# Minibinder edits against a Sphingomonadaceae cold-shock protein

The target was a cold-shock protein from Sphingomonadaceae, possibly a single domain of it.

Target sequence: MQTGIVQFLSLAKGYGFLRPEDGGGDNFVHISSAHAVGLETLALGDRFTYDIQIARNGKASAVNLVKLA

Starting binder: GGVEEDLSFIMFFAFRALRAREPEGPPELLRLFEETFDEVERYIRRTGKRFRSDEEIKEWAEMIARITMERYRRMLQ

The predicted pose of the binder on its target:
């Protein structure tokens, strides 16, 4: 589980990147991950906890988003 | 599958490559990144180009990061 802030967002393309607060590389997030937890959209500066799901080619994506205050 | 999957992988690796060059990523750099990616996306969609390997995807992703950095440096001059 990671905590991060939306640092890059392209709503037109449906994805963005979270900058983890603990360091390491930015984590890819698709807008569908927001929809899956009942959020209509994402915004720059939004702060989340999230898990990392790794695809077969090593692409790591943020899932199970929980928005923080 | 398909072109959407290729583009998603290119975006993932291109952004990683960009952050390796410029970890802070000020707004102007990120705007240039999106513009550069858009140009490549339009080319891929217009030509129907498909990617045959992860290596080819990473090569194109690296190209996007390099072009973005070149444009950014010129903007600062």
């Amino acid at each position: 589980m990671q905590t991060g802030i939306v640092q890059f967002l392209s709503l037109a393309k449906g994805y963005g990147f979270l900058r983890p607060e603990d360091g390491g590389g930015d984590n890819f997030v698709h807008i569908s991950s927001a929809h899956a937890v009942g959020l209509e959209t994402l915004a720059l500066g939004d702060r989340f906890t999230y898990d990392i799901q790794i695809a077969r080619n090593g692409k790591a994506s943020a899932v199970n988003l929980v928005k923080l205050a | 599958g398909g072109v959407e999957e290729d583009l998603s992988f290119i975006m993932f690796f291109a952004f990683r490559a960009l952050r390796a060059r410029e970890p802070e990523g000020p707004p102007e750099l990120l705007r240039l990144f999106e513009e550069t990616f858009d140009e490549v996306e339009r080319y891929i969609r217009r030509t129907g180009k498909r990617f045959r390997s992860d290596e080819e995807i990473k090569e194109w992703a690296e190209m996007i990061a390099r072009i973005t950095m070149e444009r950014y440096r010129r903007m600062l001059q």

All structures and outcomes described here were predicted by a model, and none was measured in an experiment.

## 1. F9D

The edit F9D, in binder helix 1, was predicted to be beneficial and was kept. The starting design had no reliable placement on the target, whereas this candidate docked with D9 hydrogen-bonded to target N57 and salt-bridged to target K59. A carboxylate probably suited these polar neighbours better than a phenyl ring did.

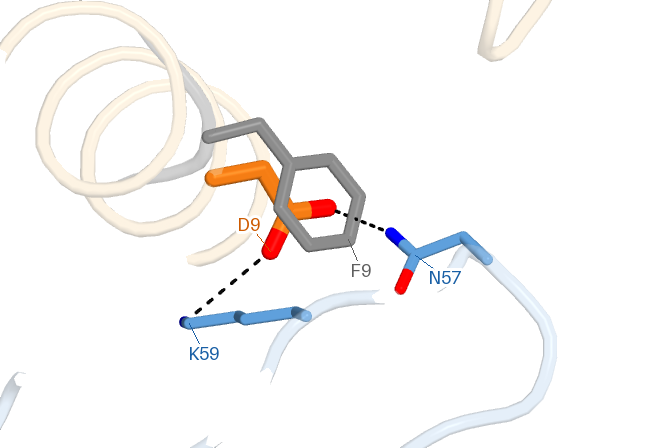
F9D, with the old side chain in gray, the new one in orange and target N57 and K59 in blue. Only one of the repeated predictions is pictured each time, with dashes for its possible hydrogen bonds; the discussion ignores those that don't recur across predictions.

## 2. E41P

In helix 2, E41P was predicted to be neutral, so the F9D binder remained the best design so far. Proline gave up the salt bridge from E41 to target K13, and binder E34 paired with that lysine instead. Proline also tends to disrupt helices, and the contacts did not establish why it was tolerated.

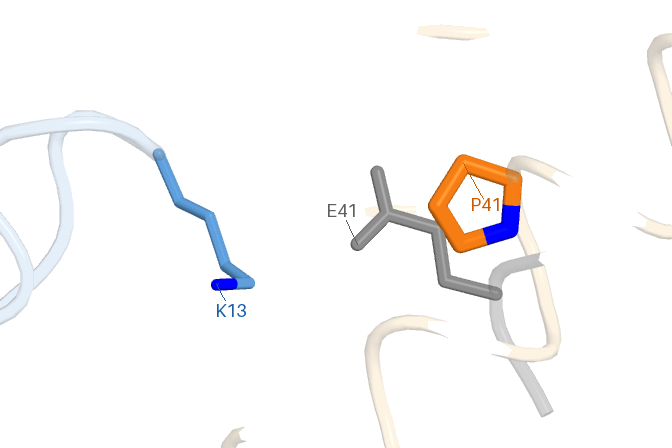
E41P beside target K13.

## 3. F15T

With F15T in helix 1, the candidate was predicted to bind far more weakly. Binder F15 had rested against target F17 and D26, and after the edit the binder could no longer be placed with confidence. Threonine was probably too small and polar to replace a ring lying against an aromatic surface.

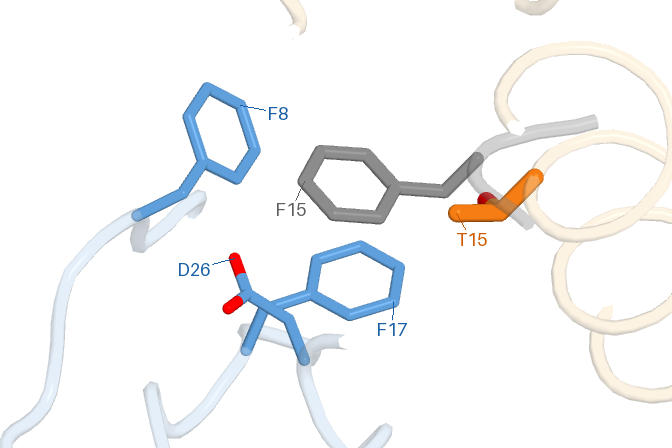
F15T with target F8, F17 and D26.

## 4. V3L

V3L, near the start of helix 1, was expected to enhance affinity and was carried forward with F9D. Neither valine nor leucine made lasting contact with the target. Elsewhere, binder S8, M11 and F33 settled against target F28, K13 and F8, respectively, while binder E24 lost a salt bridge to target R19. Leucine favors helices more than valine does, so it may have helped indirectly by steadying helix 1.

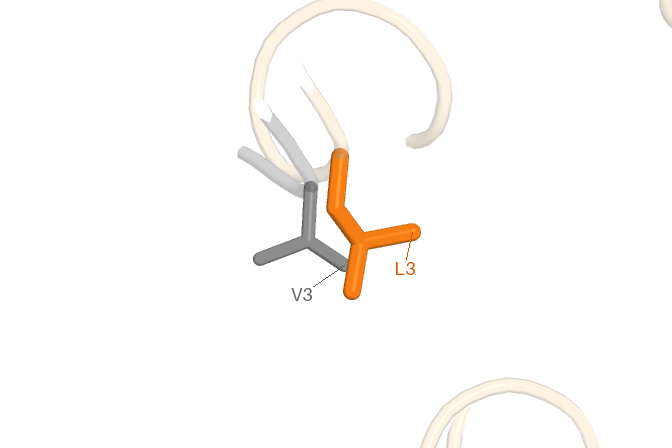
V3L, with no target residue near enough to show.

## 5. E41Q

The E41Q candidate was predicted to bind worse than F9D/V3L. Glutamine only grazed target K13, where glutamate had formed a salt bridge. Binder E34 again paired with the lysine, but binder S8 lost its packing against target F28, as did binder M11 against target K13. Charge loss alone could not explain the result, since proline had been tolerated here before V3L was added.

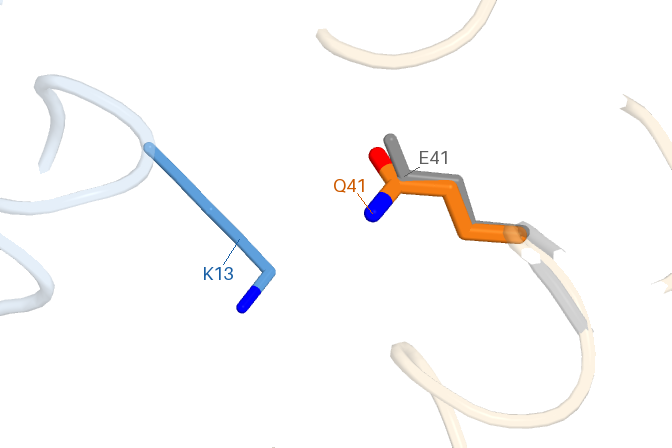
E41Q next to target K13.

## 6. A17R

Adding A17R in helix 1 gave a candidate predicted to bind much more tightly, and F9D/V3L/A17R became the best design so far. Position 17 had no persistent target contact before or after. Its neighbour, binder R16, now lay against target G25 and hydrogen-bonded to the backbone of target D26. The benefit therefore seemed indirect, perhaps arising from a better position for R16 or its stretch of helix.

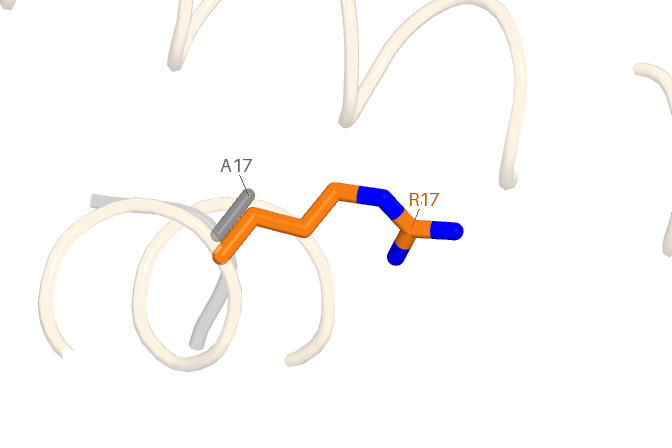
A17R, with no target residue within drawing range.

## 7. E41L

E41L was expected to reduce affinity sharply. Leucine could not form the salt bridge to target K13 and only brushed it, while binder E34 once more became the lysine's partner. Packing was also lost between binder M11 and target K13, and between binder D54 and target N57. Both glutamine and leucine had disturbed the M11 contact, which was not yet present when proline was tried, so E41 may have mattered by supporting the surrounding interface.

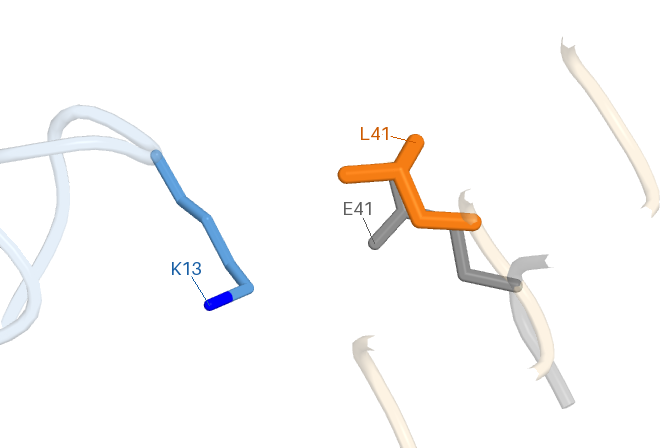
E41L alongside target K13.

## 8. R50E

The charge reversal R50E, in a binder loop, was predicted to be harmless, but it brought no gain and was not kept. Neither side chain engaged the target consistently, which suggested that charge at this spot mattered little to the interface.

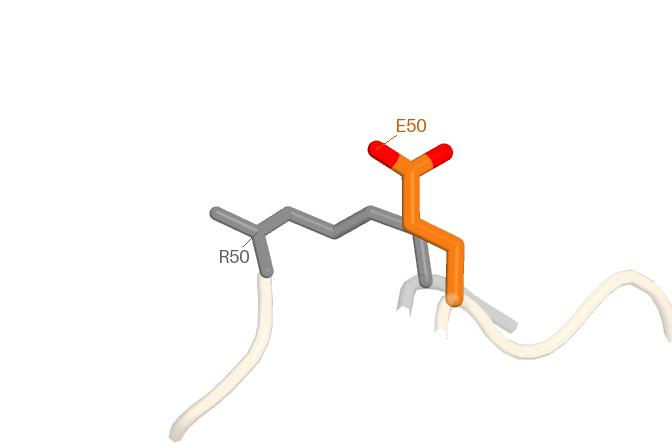
R50E, with no target residue close enough to appear.

## 9. L30F

Predicted binding stayed about the same with L30F in helix 2, and the edit was not retained. Binder L30 had only skimmed target Q7 and F8. The new ring leaned against target F8, but binder R19 lost its hydrogen bond to target Q7, and the gain and loss may have offset each other.

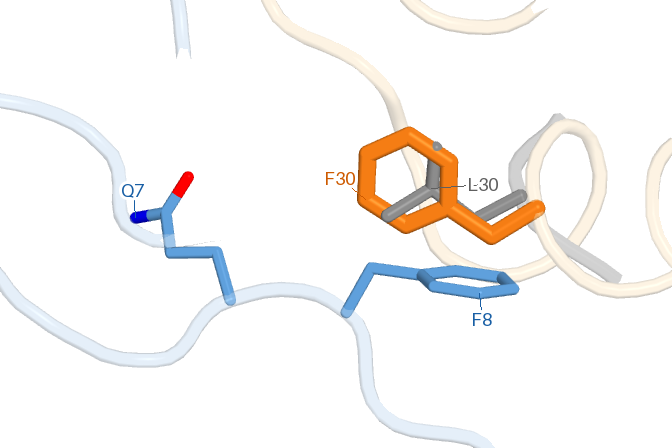
L30F with target Q7 and F8.

## 10. D38W

D38W, also in helix 2, was predicted to be deleterious. The aspartate's salt bridge to target K13 gave way to tryptophan packing against target A12. Binder M11 and F37 both lost contact with target K13, and binder R45 ended up near it, placing positive charges together. A nonpolar contact apparently did not compensate for removing an acid beside this lysine.

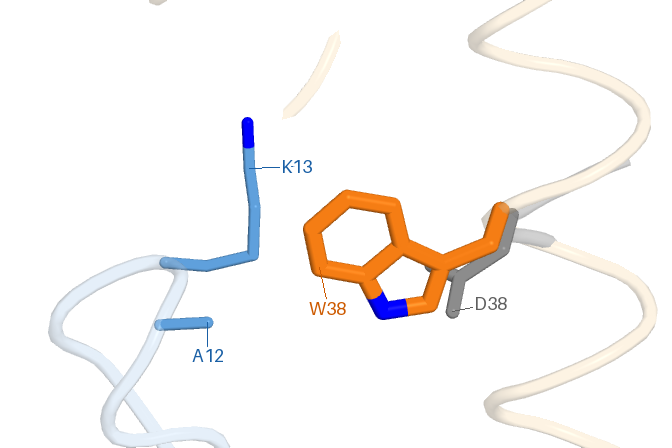
D38W with target A12 and K13.

## 11. L30R

The candidate carrying L30R was predicted to bind much worse. Arginine did not keep even leucine's light contact with target Q7 and F8. Over in helix 1, binder S8, M11 and F12 came away from target F28, K13 and F17, respectively. A long, charged side chain may have upset the fit between the binder's helices, spreading the damage to the centre of the interface.

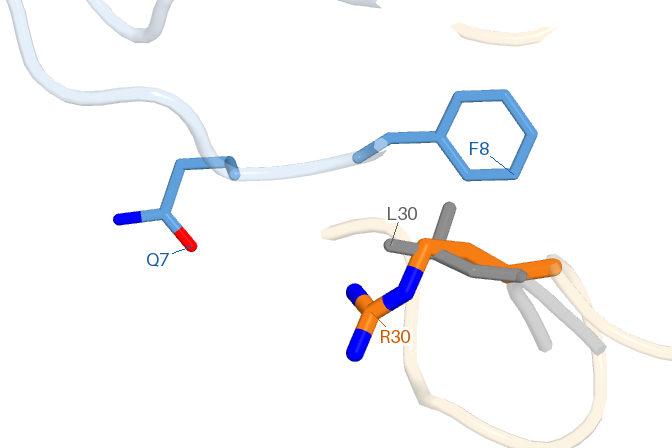
L30R with target Q7 and F8.

## 12. R19E

Reversing a charge in binder helix 1 with R19E was predicted to be very harmful. Binder R19 had hydrogen-bonded to target Q7, formed a salt bridge with target D26, and lain against both D26 and the target's own R19. With glutamate, no dependable binding arrangement emerged. Although the edit removed a close pair of positive charges, it probably cost more by turning attraction to target D26 into repulsion.

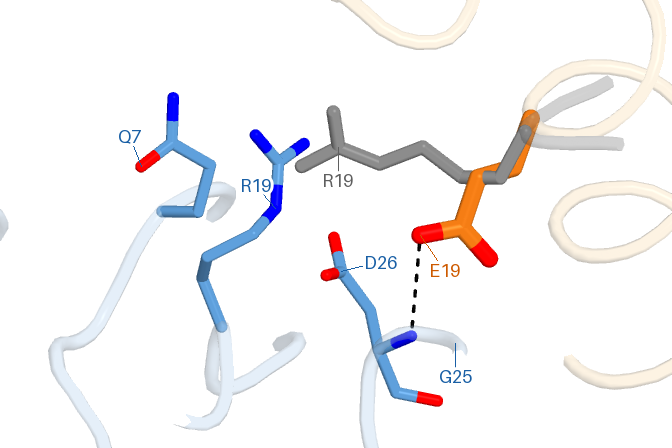
Binder edit R19E among target Q7, R19, G25 and D26.

## 13. M11F

M11F in helix 1 was expected to leave affinity essentially unchanged and was not carried forward. Phenylalanine kept methionine's contacts with target K13, Y15 and F17 and also reached target F8. Binder S8 gained a backbone hydrogen bond to target Y15 but left target F28. Binder R19 also lost its hydrogen bond to target Q7, and binder E34 its packing against target F8. The ring seemed to redistribute contacts without improving the overall fit.

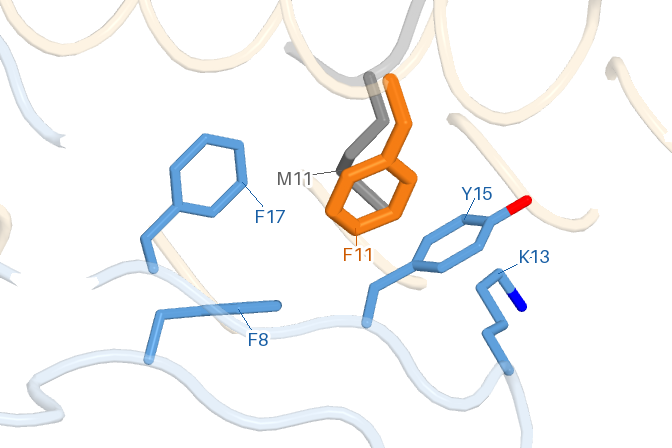
M11F with target F8, K13, Y15 and F17.

## 14. D9E

With D9E, the binder was predicted to bind more weakly. Glutamate preserved the hydrogen bond to target N57 but lost the salt bridge to target K59, and binder S8 no longer sat against target Y15. Since the charge was the same, the extra methylene probably put the carboxylate out of position for serving both partners.

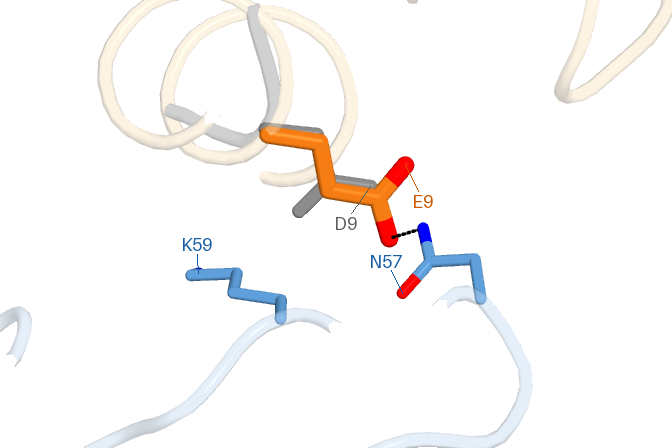
D9E with target N57 and K59.

## 15. F12W

F12W in helix 1 was predicted to be strongly deleterious. Binder F12 had nestled among target F17, F28, K59 and A60, and tryptophan kept these contacts while adding target G58. However, binder F13 lost its packing against target G58 and K59, and binder R16 came off target G25. The larger ring likely gained its extra contact by displacing its neighbours.

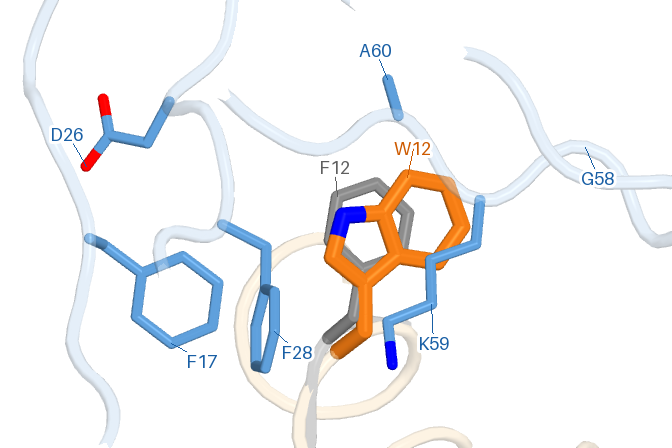
F12W with target F17, D26, F28, G58, K59 and A60.

## 16. L7K

The helix 1 edit L7K was expected to reduce affinity. Leucine and lysine each made only glancing contact with target Y15, so the contacts did not explain the decline.

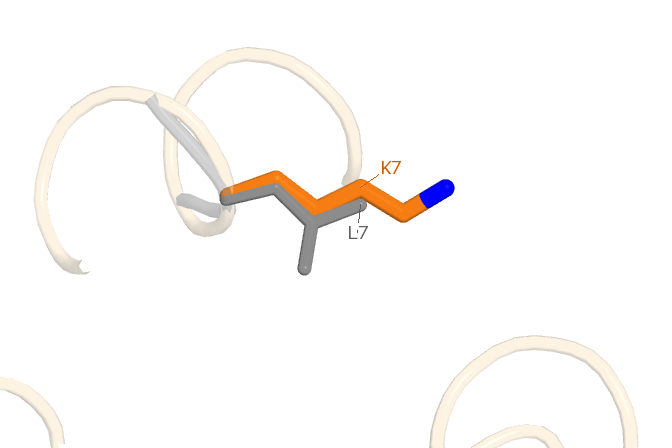
L7K, with no target residue near enough to be drawn.

## 17. L30V

L30V produced a candidate predicted to bind worse. Valine made firmer contact with target F8 than leucine had, while the hydrogen bond from binder R19 to target Q7 disappeared. The neutral L30F had made the same trade, so these contacts could not account for the difference. Valine's smaller size or lower helix propensity may have contributed.

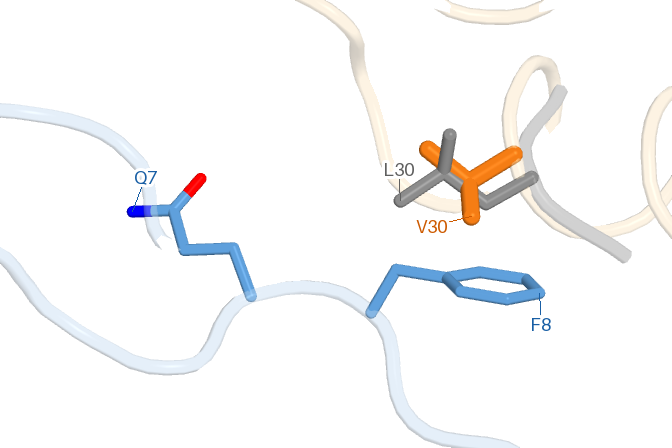
L30V with target Q7 and F8.

## 18. S8Y

After S8Y in helix 1, the candidate was predicted to bind far more weakly. Serine had fitted against target Y15 and F28 while hydrogen-bonding to target K59. With tyrosine, the binder's position on the target became uncertain. The space beside those target rings was probably too tight for a bulky side chain.

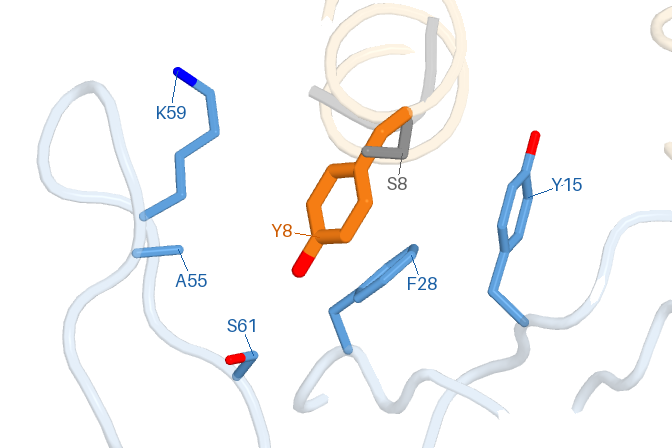
S8Y with target Y15, F28, A55, K59 and S61.

## 19. F15L

F15L was expected to reduce affinity greatly. Binder F15 had covered target F8, F17 and D26, whereas leucine met target Y15, F17 and F28 in a shifted pose. Binder R19 and E34 gained packing against target F17 and K13, respectively, but binder S8 left target Y15 and F28, and binder M11 left target F17. Together with F15T, this suggested that the phenyl ring held helix 1 in register and that hydrophobicity alone was insufficient.

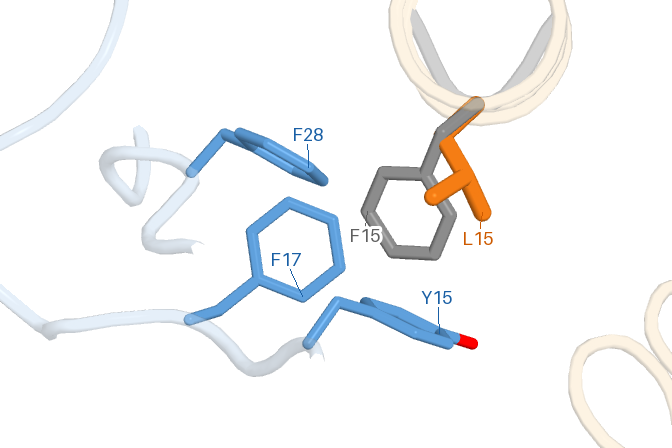
F15L with target Y15, F17 and F28, showing the old binder superimposed on the new pose.

## Final design

The best design overall was F9D/V3L/A17R, from candidate 6. It was predicted to bind far better than the starting design, and its interface was modelled with confidence.

Final sequence: GGLEEDLSDIMFFAFRRLRAREPEGPPELLRLFEETFDEVERYIRRTGKRFRSDEEIKEWAEMIARITMERYRRMLQ

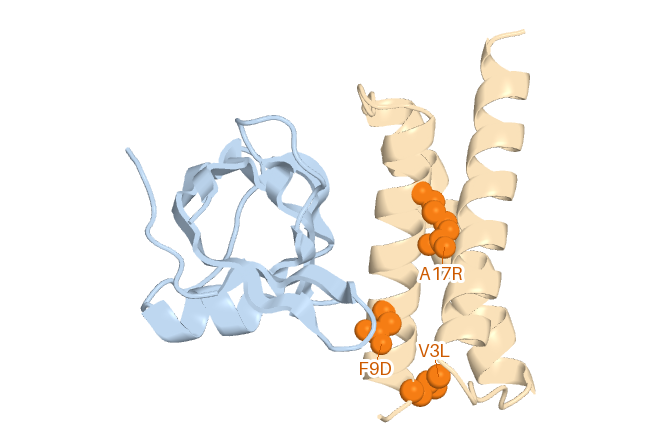
The final complex, with the target in pale blue, the binder in pale orange and the side chains changed from the start as orange spheres.

## What this target wants from a binder

The predictions favored a helix laid across the target's aromatic strand residues F8, Y15, F17 and F28, with closely matched side chain sizes. Binder F12 and F15 formed the centre, and both did best as phenylalanine. Beside them, binder position 8 favored a small serine, while position 11 accepted methionine or phenylalanine.

Around this patch, the predictions favored complementary charges: aspartate at binder position 9 for target N57 and K59, arginine at binder position 19 for target Q7 and D26, and acids at binder positions 38 and 41 for target K13. Residues with little or no direct contact also counted, with leucine preferred at binder positions 3 and 7, arginine at 17, and leucine or phenylalanine at 30.

The binder changes to avoid, according to the predictions, were added bulk at 8 or 12, loss of the ring at 15, a longer acid at 9, charge reversal at 19, a positive charge at 7 or 30, and valine at 30. Removing the acid at 38 or 41 was also unfavorable, apart from E41P in an early background. An extra contact at the edited residue was no assurance of better predicted binding when other residues lost theirs.